The surface that this binder covers lies on a PemK/MazF family toxin of a type II toxin-antitoxin system from Alphaproteobacteria. It is built largely of loops, which present aromatic rings, prolines and charged side chains beside stretches of strand and helix. The binder is a helical miniprotein of 86 residues.

Target sequence: MKAYDVIAAQWDVVVLPFPYADRLAEKRRPALVVSNDAFHRATGLTWVVMITSTSQQWPGDTEITDHAACGLPVPSRIRAAKIAVIEASRIIRVAGRLGRDEIVGVRESLATILAADEPTD

Starting binder: SAAEALVRELQAKADEMAEQGLSYEEIDERLSAEQMAEMQREVAELRRNGGSEGAVKRVEATYAKIFVVIFNIVIALHAERRRAEQ

The predicted pose of the binder on its target:
Amino acid sequence: MKAYDVIAAQWDVVVLPFPYADRLAEKRRPALVVSNDAFHRATGLTWVVMITSTSQQWPGDTEITDHAACGLPVPSRIRAAKIAVIEASRIIRVAGRLGRDEIVGVRESLATILAADEPTD
Amino acid sequence: SAAEALVRELQAKADEMAEQGLSYEEIDERLSAEQMAEMQREVAELRRNGGSEGAVKRVEATYAKIFVVIFNIVIALHAERRRAEQ
């Protein structure tokens, strides 16, 4: 087992090579780890939500009140709708850790996405 | 089902845009913007008809799921095309 893997915990802000840029080099993007540590150890996978600095707000966005404390260079928001599963080994580094108020917001957004649909009739 | 039909439609649009040479970021942005506009119309209509905040939140939750689908369609398309280039 190689020892070079970055160990990221739930609620860490991480940097990963998020590869949907269609040019020659992968762009590196910030993301938030939302899966728990037991899941990471059992599967080698991590659920992440992307962090964005774009101006348009989506339902389920959580604003980051102190981006520098999270290791981010610019004002940013956590976009829960941009959730994906990645191999934990793709995480390049841990940039920081999310604050308590932002964690509450993210949990509420994820709960909304996962909520059962109500019958409409 | 209507959800399955929407997913197939989004996948077909993404494939077509990729064939036209649009970047993956642009595909994600265009599909998401179309769905955002649909959501905004639906919420506006709901509020005009006296819909509750709970009903608005359910519409928003439905579209949040659609945004998740779009994001993962684009990720999968990118991965597929990278394999084809190797």

All structures and binding changes described here come from computational prediction, not from measurement. Each step makes a mutation in the best design so far, called the reference, and is judged against it.

The first step, p.Glu60His, alters a residue in the binder's third helix that rests against target Pro59. The variant's predicted affinity decreases. Histidine still meets Pro59, so the contacts do not explain the loss, although the missing negative charge may matter.

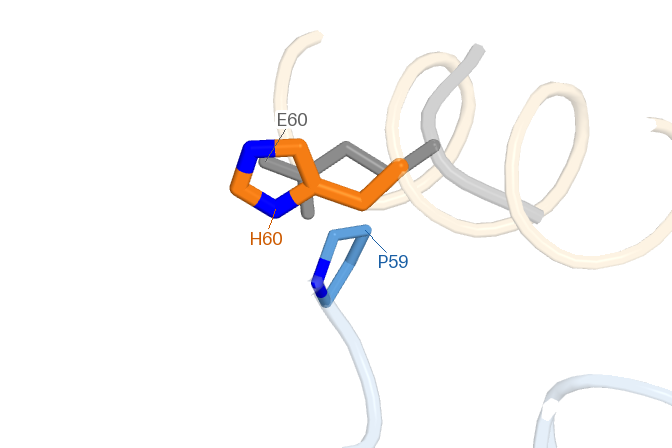
The p.Glu60His site beside target Pro59, with the old side chain gray, the new one orange and target residues blue. Here and below, any dashes link polar atoms that lie close in one sampled model; a bond that most other predictions lack is treated as absent in the text.

Farther along that helix, p.His78Ile replaces a ring that packs against target Tyr20 and hydrogen-bonds to the backbone of target Pro19. The prediction flags a possible affinity loss. Isoleucine touches Pro19 but cannot form the hydrogen bond, and both it and binder Val74 lose hold of Tyr20. A polar ring probably suits this exposed backbone better.

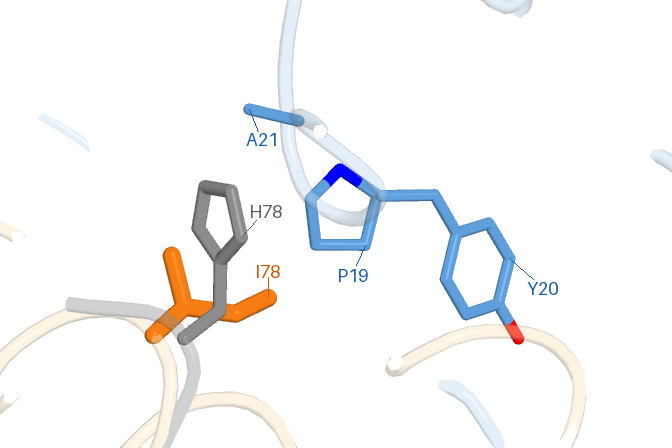
The p.His78Ile site with target Pro19, Tyr20 and Ala21.

In the loop before the binder's second helix, p.Ser23Lys changes a residue that only grazes target Asp22. In predicted binding, this is an improvement, and the variant becomes the reference. Lysine also just brushes Asp22, so any benefit may come from general attraction between opposite charges.

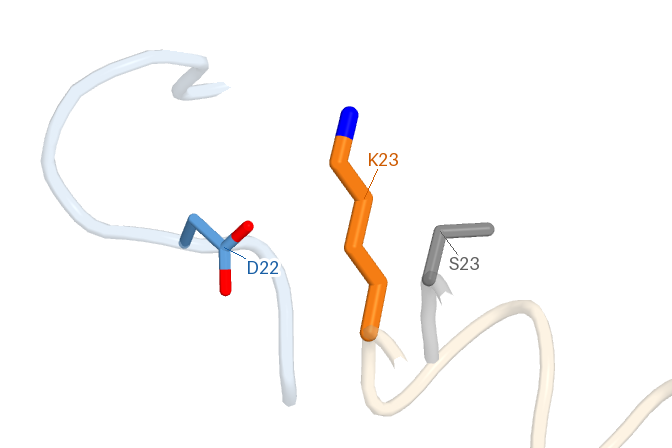
The p.Ser23Lys site beside target Asp22.

The mutation p.Ala64Leu enlarges a third-helix residue that scarcely reaches target Pro59, Ala81 and Ile113. The computed affinity exceeds that of the reference, and the leucine is carried forward. It packs against all of these, along with target Gly60 and Thr112, while binder Phe71 gains contact with target Pro19. Filling a mostly nonpolar hollow apparently outweighs the contacts that binder Glu60 and Lys65 give up.

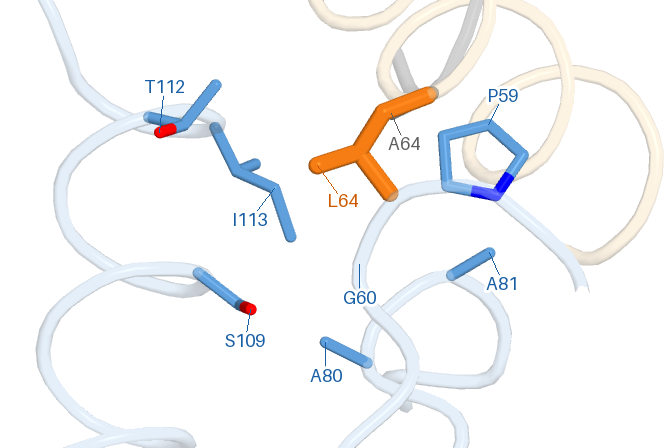
The p.Ala64Leu site among target Pro59, Gly60, Ala81, Thr112 and Ile113.

In the second helix, p.Ser32Trp replaces a small residue lying against target Trp58. Taken on its own, it appears to disfavor binding strongly in the model. The new ring touches target Gln56 as well as Trp58, but binder Phe71 loses target Pro19. So much bulk may shift the binder's seating.

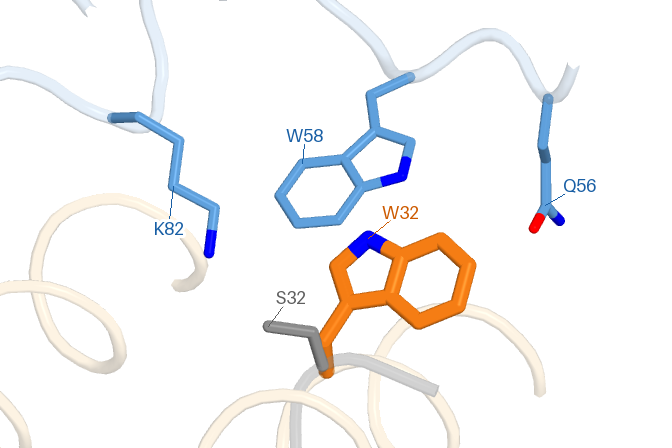
The p.Ser32Trp site with target Gln56, Trp58 and Lys82.

The step p.Asn72Gln lengthens a third-helix amide that hydrogen-bonds to the backbone of target Ile83. Predicted affinity increases, and this variant becomes the reference. Glutamine keeps the bond, and binder Tyr24 gains packing on target Asp22, although binder Val68 and Ile75 lose target Ile83 and Tyr20, respectively. The longer arm may reach the strand more comfortably.

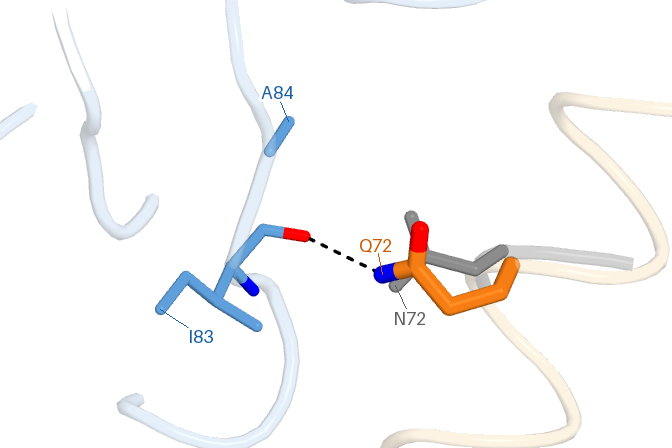
The p.Asn72Gln site beside target Ile83 and Ala84.

With p.Met36Phe, a ring replaces a flexible second-helix side chain that lies on target Gln56 and Trp58. The prediction suggests little or no effect on affinity, and methionine stays. Phenylalanine covers the same residues, so either nonpolar shape seems adequate here.

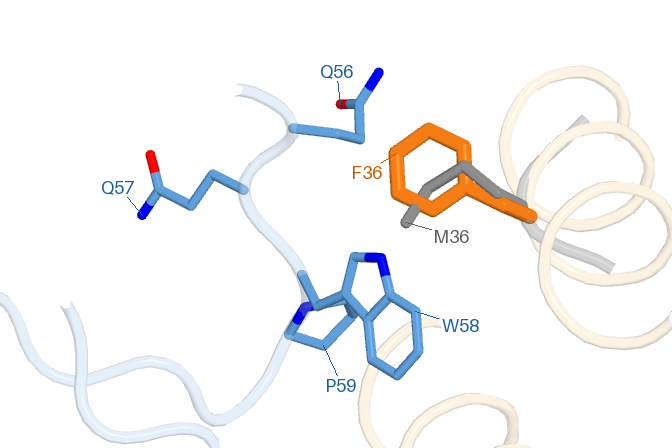
The p.Met36Phe site with target Gln56 and Trp58.

The mutation p.Phe71Leu concerns a third-helix ring nestled among target Phe18, Pro19, Tyr20, Met50, Lys82 and Ile83. In predicted binding, it falls behind the reference. Leucine retains only Tyr20 and Lys82. Other binder residues pick up contacts nearby, but these apparently cannot replace a broad ring reaching into the pocket.

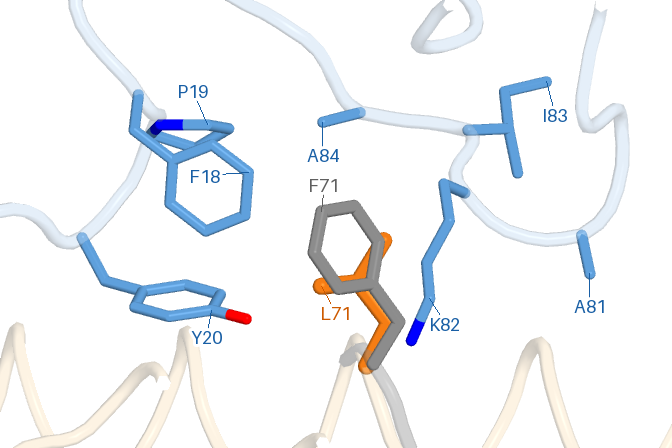
The p.Phe71Leu site among target Phe18, Pro19, Tyr20, Lys82 and Ile83.

Near the end of the third helix, p.Arg82Phe replaces an arginine that pairs with target Glu26 in the starting design but has no steady partner in the reference. The computed affinity trails that of the reference. Phenylalanine finds no partner either, leaving the loss unexplained by direct contacts; an exposed position may simply prefer a charged side chain.

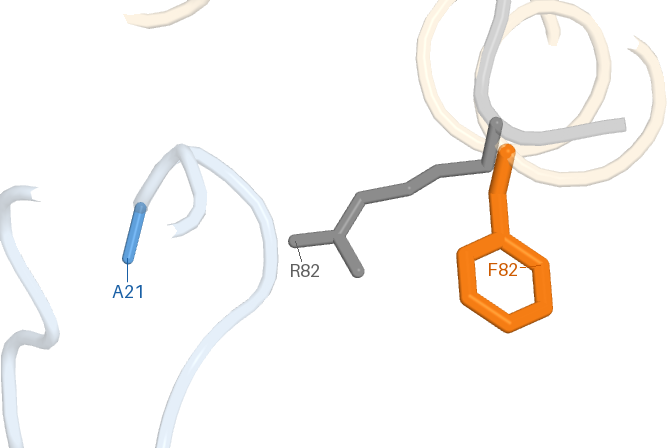
The p.Arg82Phe site with target Ala21.

The step p.Phe67Ile removes a third-helix ring that packs against target Trp58 and Pro59. By itself, it is predicted to disfavor binding sharply. Isoleucine keeps Trp58 and touches target Ala81, but loses Pro59. A flat aromatic face probably fits the tryptophan and proline rings better than a short, branched chain does.

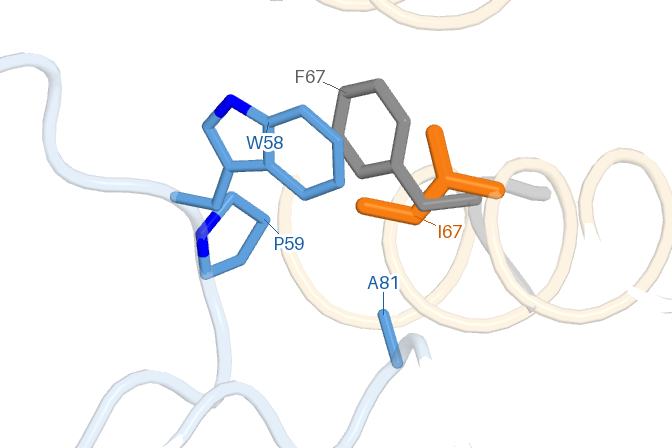
The p.Phe67Ile site with target Trp58, Pro59 and Ala81.

Nearby, p.Lys65Val shortens a binder side chain that lies along target Ile113. The variant's predicted affinity drops steeply. Valine makes no lasting contact with the target. It probably lacks the reach of lysine's hydrocarbon stem, and it also removes a charge that pairs with target Asp117 in some of the models.

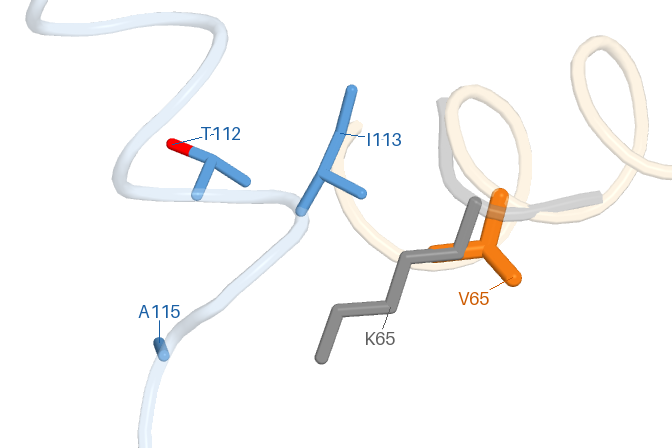
The p.Lys65Val site with target Thr112, Ile113 and Ala115.

The mutation p.Phe71Ile returns to the binder ring in the pocket lined by target Phe18, Pro19, Met50 and Ile83. The prediction flags a possible large loss of affinity. Like leucine, isoleucine holds only target Tyr20 and Lys82, leaving the pocket underfilled. Its branching close to the backbone, less comfortable in a helix, may explain why it fares worse than leucine.

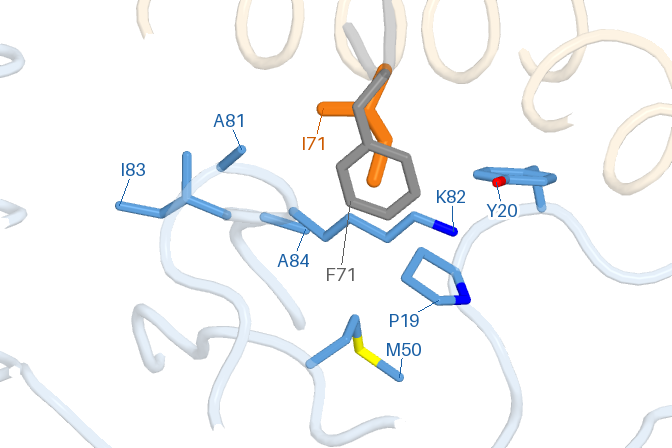
The p.Phe71Ile site among target Pro19, Tyr20, Met50, Lys82 and Ile83.

In the second helix, p.Met39Gln puts an amide where methionine packs against target Pro59. In modelled binding, this is a setback relative to the reference. Glutamine hardly reaches the proline, although binder Glu60 regains contact with it. The nonpolar proline ring likely prefers an equally nonpolar neighbor.

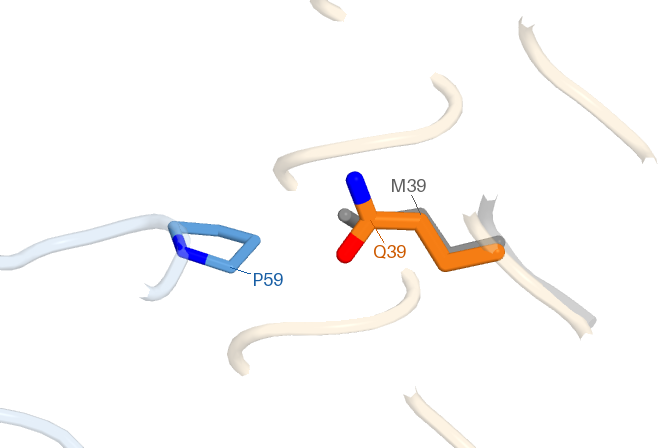
The p.Met39Gln site beside target Pro59.

The step p.Asp28Asn neutralizes a second-helix residue that forms a salt bridge with target Lys82 and both packs against and hydrogen-bonds to target Tyr20. The predicted affinity falls far below that of the reference. Asparagine merely skims target Trp58 and Lys82, and binder Phe71 and Val74 also lose Tyr20. Since the side chains are almost the same size, the charge is probably what holds this arrangement together.

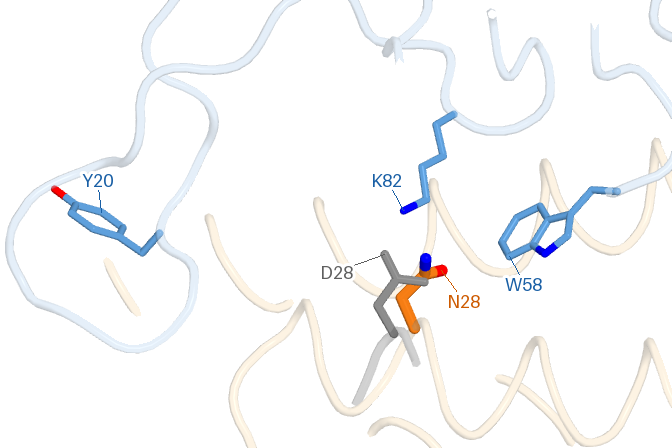
The p.Asp28Asn site with target Tyr20, Trp58 and Lys82.

Earlier in that helix, p.Tyr24Gln replaces a residue that spreads over target Tyr20, Ala21 and Asp22, its backbone hydrogen-bonding to Asp22. On its own, the mutation appears to weaken binding in the model. Glutamine keeps only Tyr20, with which binder His78 loses contact. The broad ring may be needed to cover this loop.

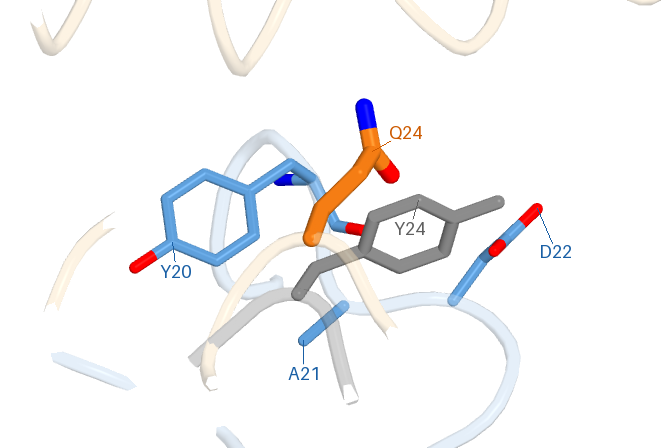
The p.Tyr24Gln site with target Tyr20, Ala21 and Asp22.

The mutation p.Glu60Asp shortens a third-helix acid that, in the reference, only brushes target Pro59. Predicted affinity decreases greatly, and the model finds no reliable placement for the binder, so new contacts cannot be read. Given the histidine result too, charge alone seems insufficient. Glutamate's length or its stronger preference for helices may contribute, but the cause is uncertain.

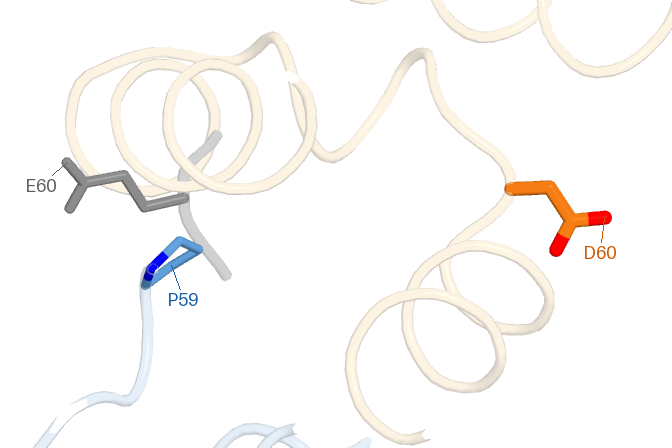
The p.Glu60Asp variant laid onto the earlier design's pose, beside target Pro59.

With p.Leu64Lys, a charge enters the binder position that packs among target Pro59, Gly60, Ala81, Thr112 and Ile113. The prediction points to a possible major loss of affinity. Lysine retains only Pro59 and Thr112. As with the original alanine, the hollow is poorly filled, and burying a charge probably adds a further cost.

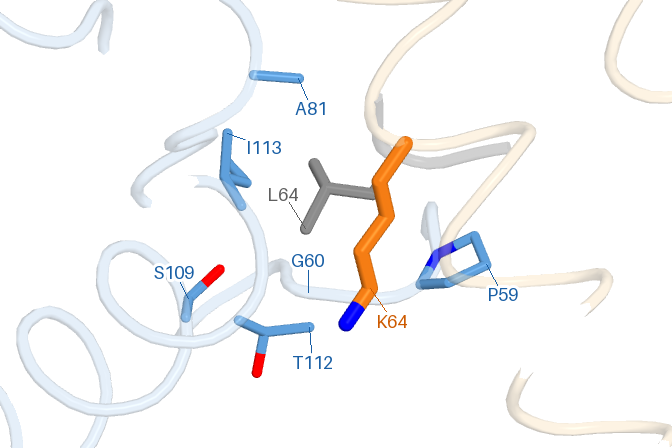
The p.Leu64Lys site among target Pro59, Gly60, Ala81, Thr112 and Ile113.

The step p.Phe71Ala reduces to a methyl group the binder side chain that spans the pocket from target Phe18 to Ile83. In predicted binding, it ranks far behind the reference. Alanine makes only glancing contact with target Ala81 and Lys82. Together with leucine and isoleucine, it suggests that nonpolar character is not enough without the size and shape of the ring.

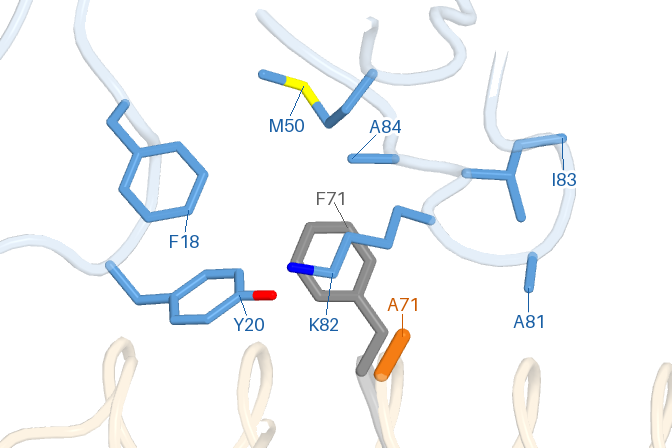
The p.Phe71Ala site among target Phe18, Tyr20, Met50, Ala81, Lys82 and Ile83.

The best design overall carries p.Ser23Lys/p.Ala64Leu/p.Asn72Gln. It is predicted to bind far better than the starting design, and its interface is modelled with confidence.

Final binder: SAAEALVRELQAKADEMAEQGLKYEEIDERLSAEQMAEMQREVAELRRNGGSEGAVKRVEATYLKIFVVIFQIVIALHAERRRAEQ

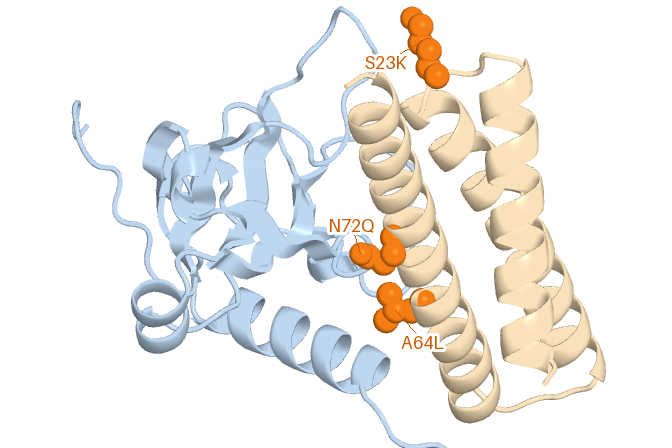
The whole final complex, with the target pale blue, the binder pale orange and the side chains that differ from the start as orange spheres.

For this target, the predictions favor a binder with well-fitted nonpolar side chains at the center of the interface. Binder Phe71 fills the pocket around target Phe18, Met50 and Ile83, binder Phe67 lies against target Trp58 and Pro59, and binder Leu64 occupies the hollow between target Pro59 and Ile113. Alongside them, the models prefer methionine at binder position 39, accept methionine or phenylalanine at 36, and favor tyrosine at 24 over the target's Tyr20 loop.

Around that core, the predictions favor specific polar partners: binder Asp28 for target Tyr20 and Lys82, binder Gln72 and His78 for exposed target backbone, and binder Lys23 near target Asp22. They also favor keeping the long, charged binder residues Glu60, Lys65 and Arg82, although the reasons at 60 and 82 are unclear. The changes to avoid, on these predictions, are trading the binder's aromatic rings for smaller side chains, neutralizing position 28, placing a charge at 64 and crowding position 32 with a bulky ring.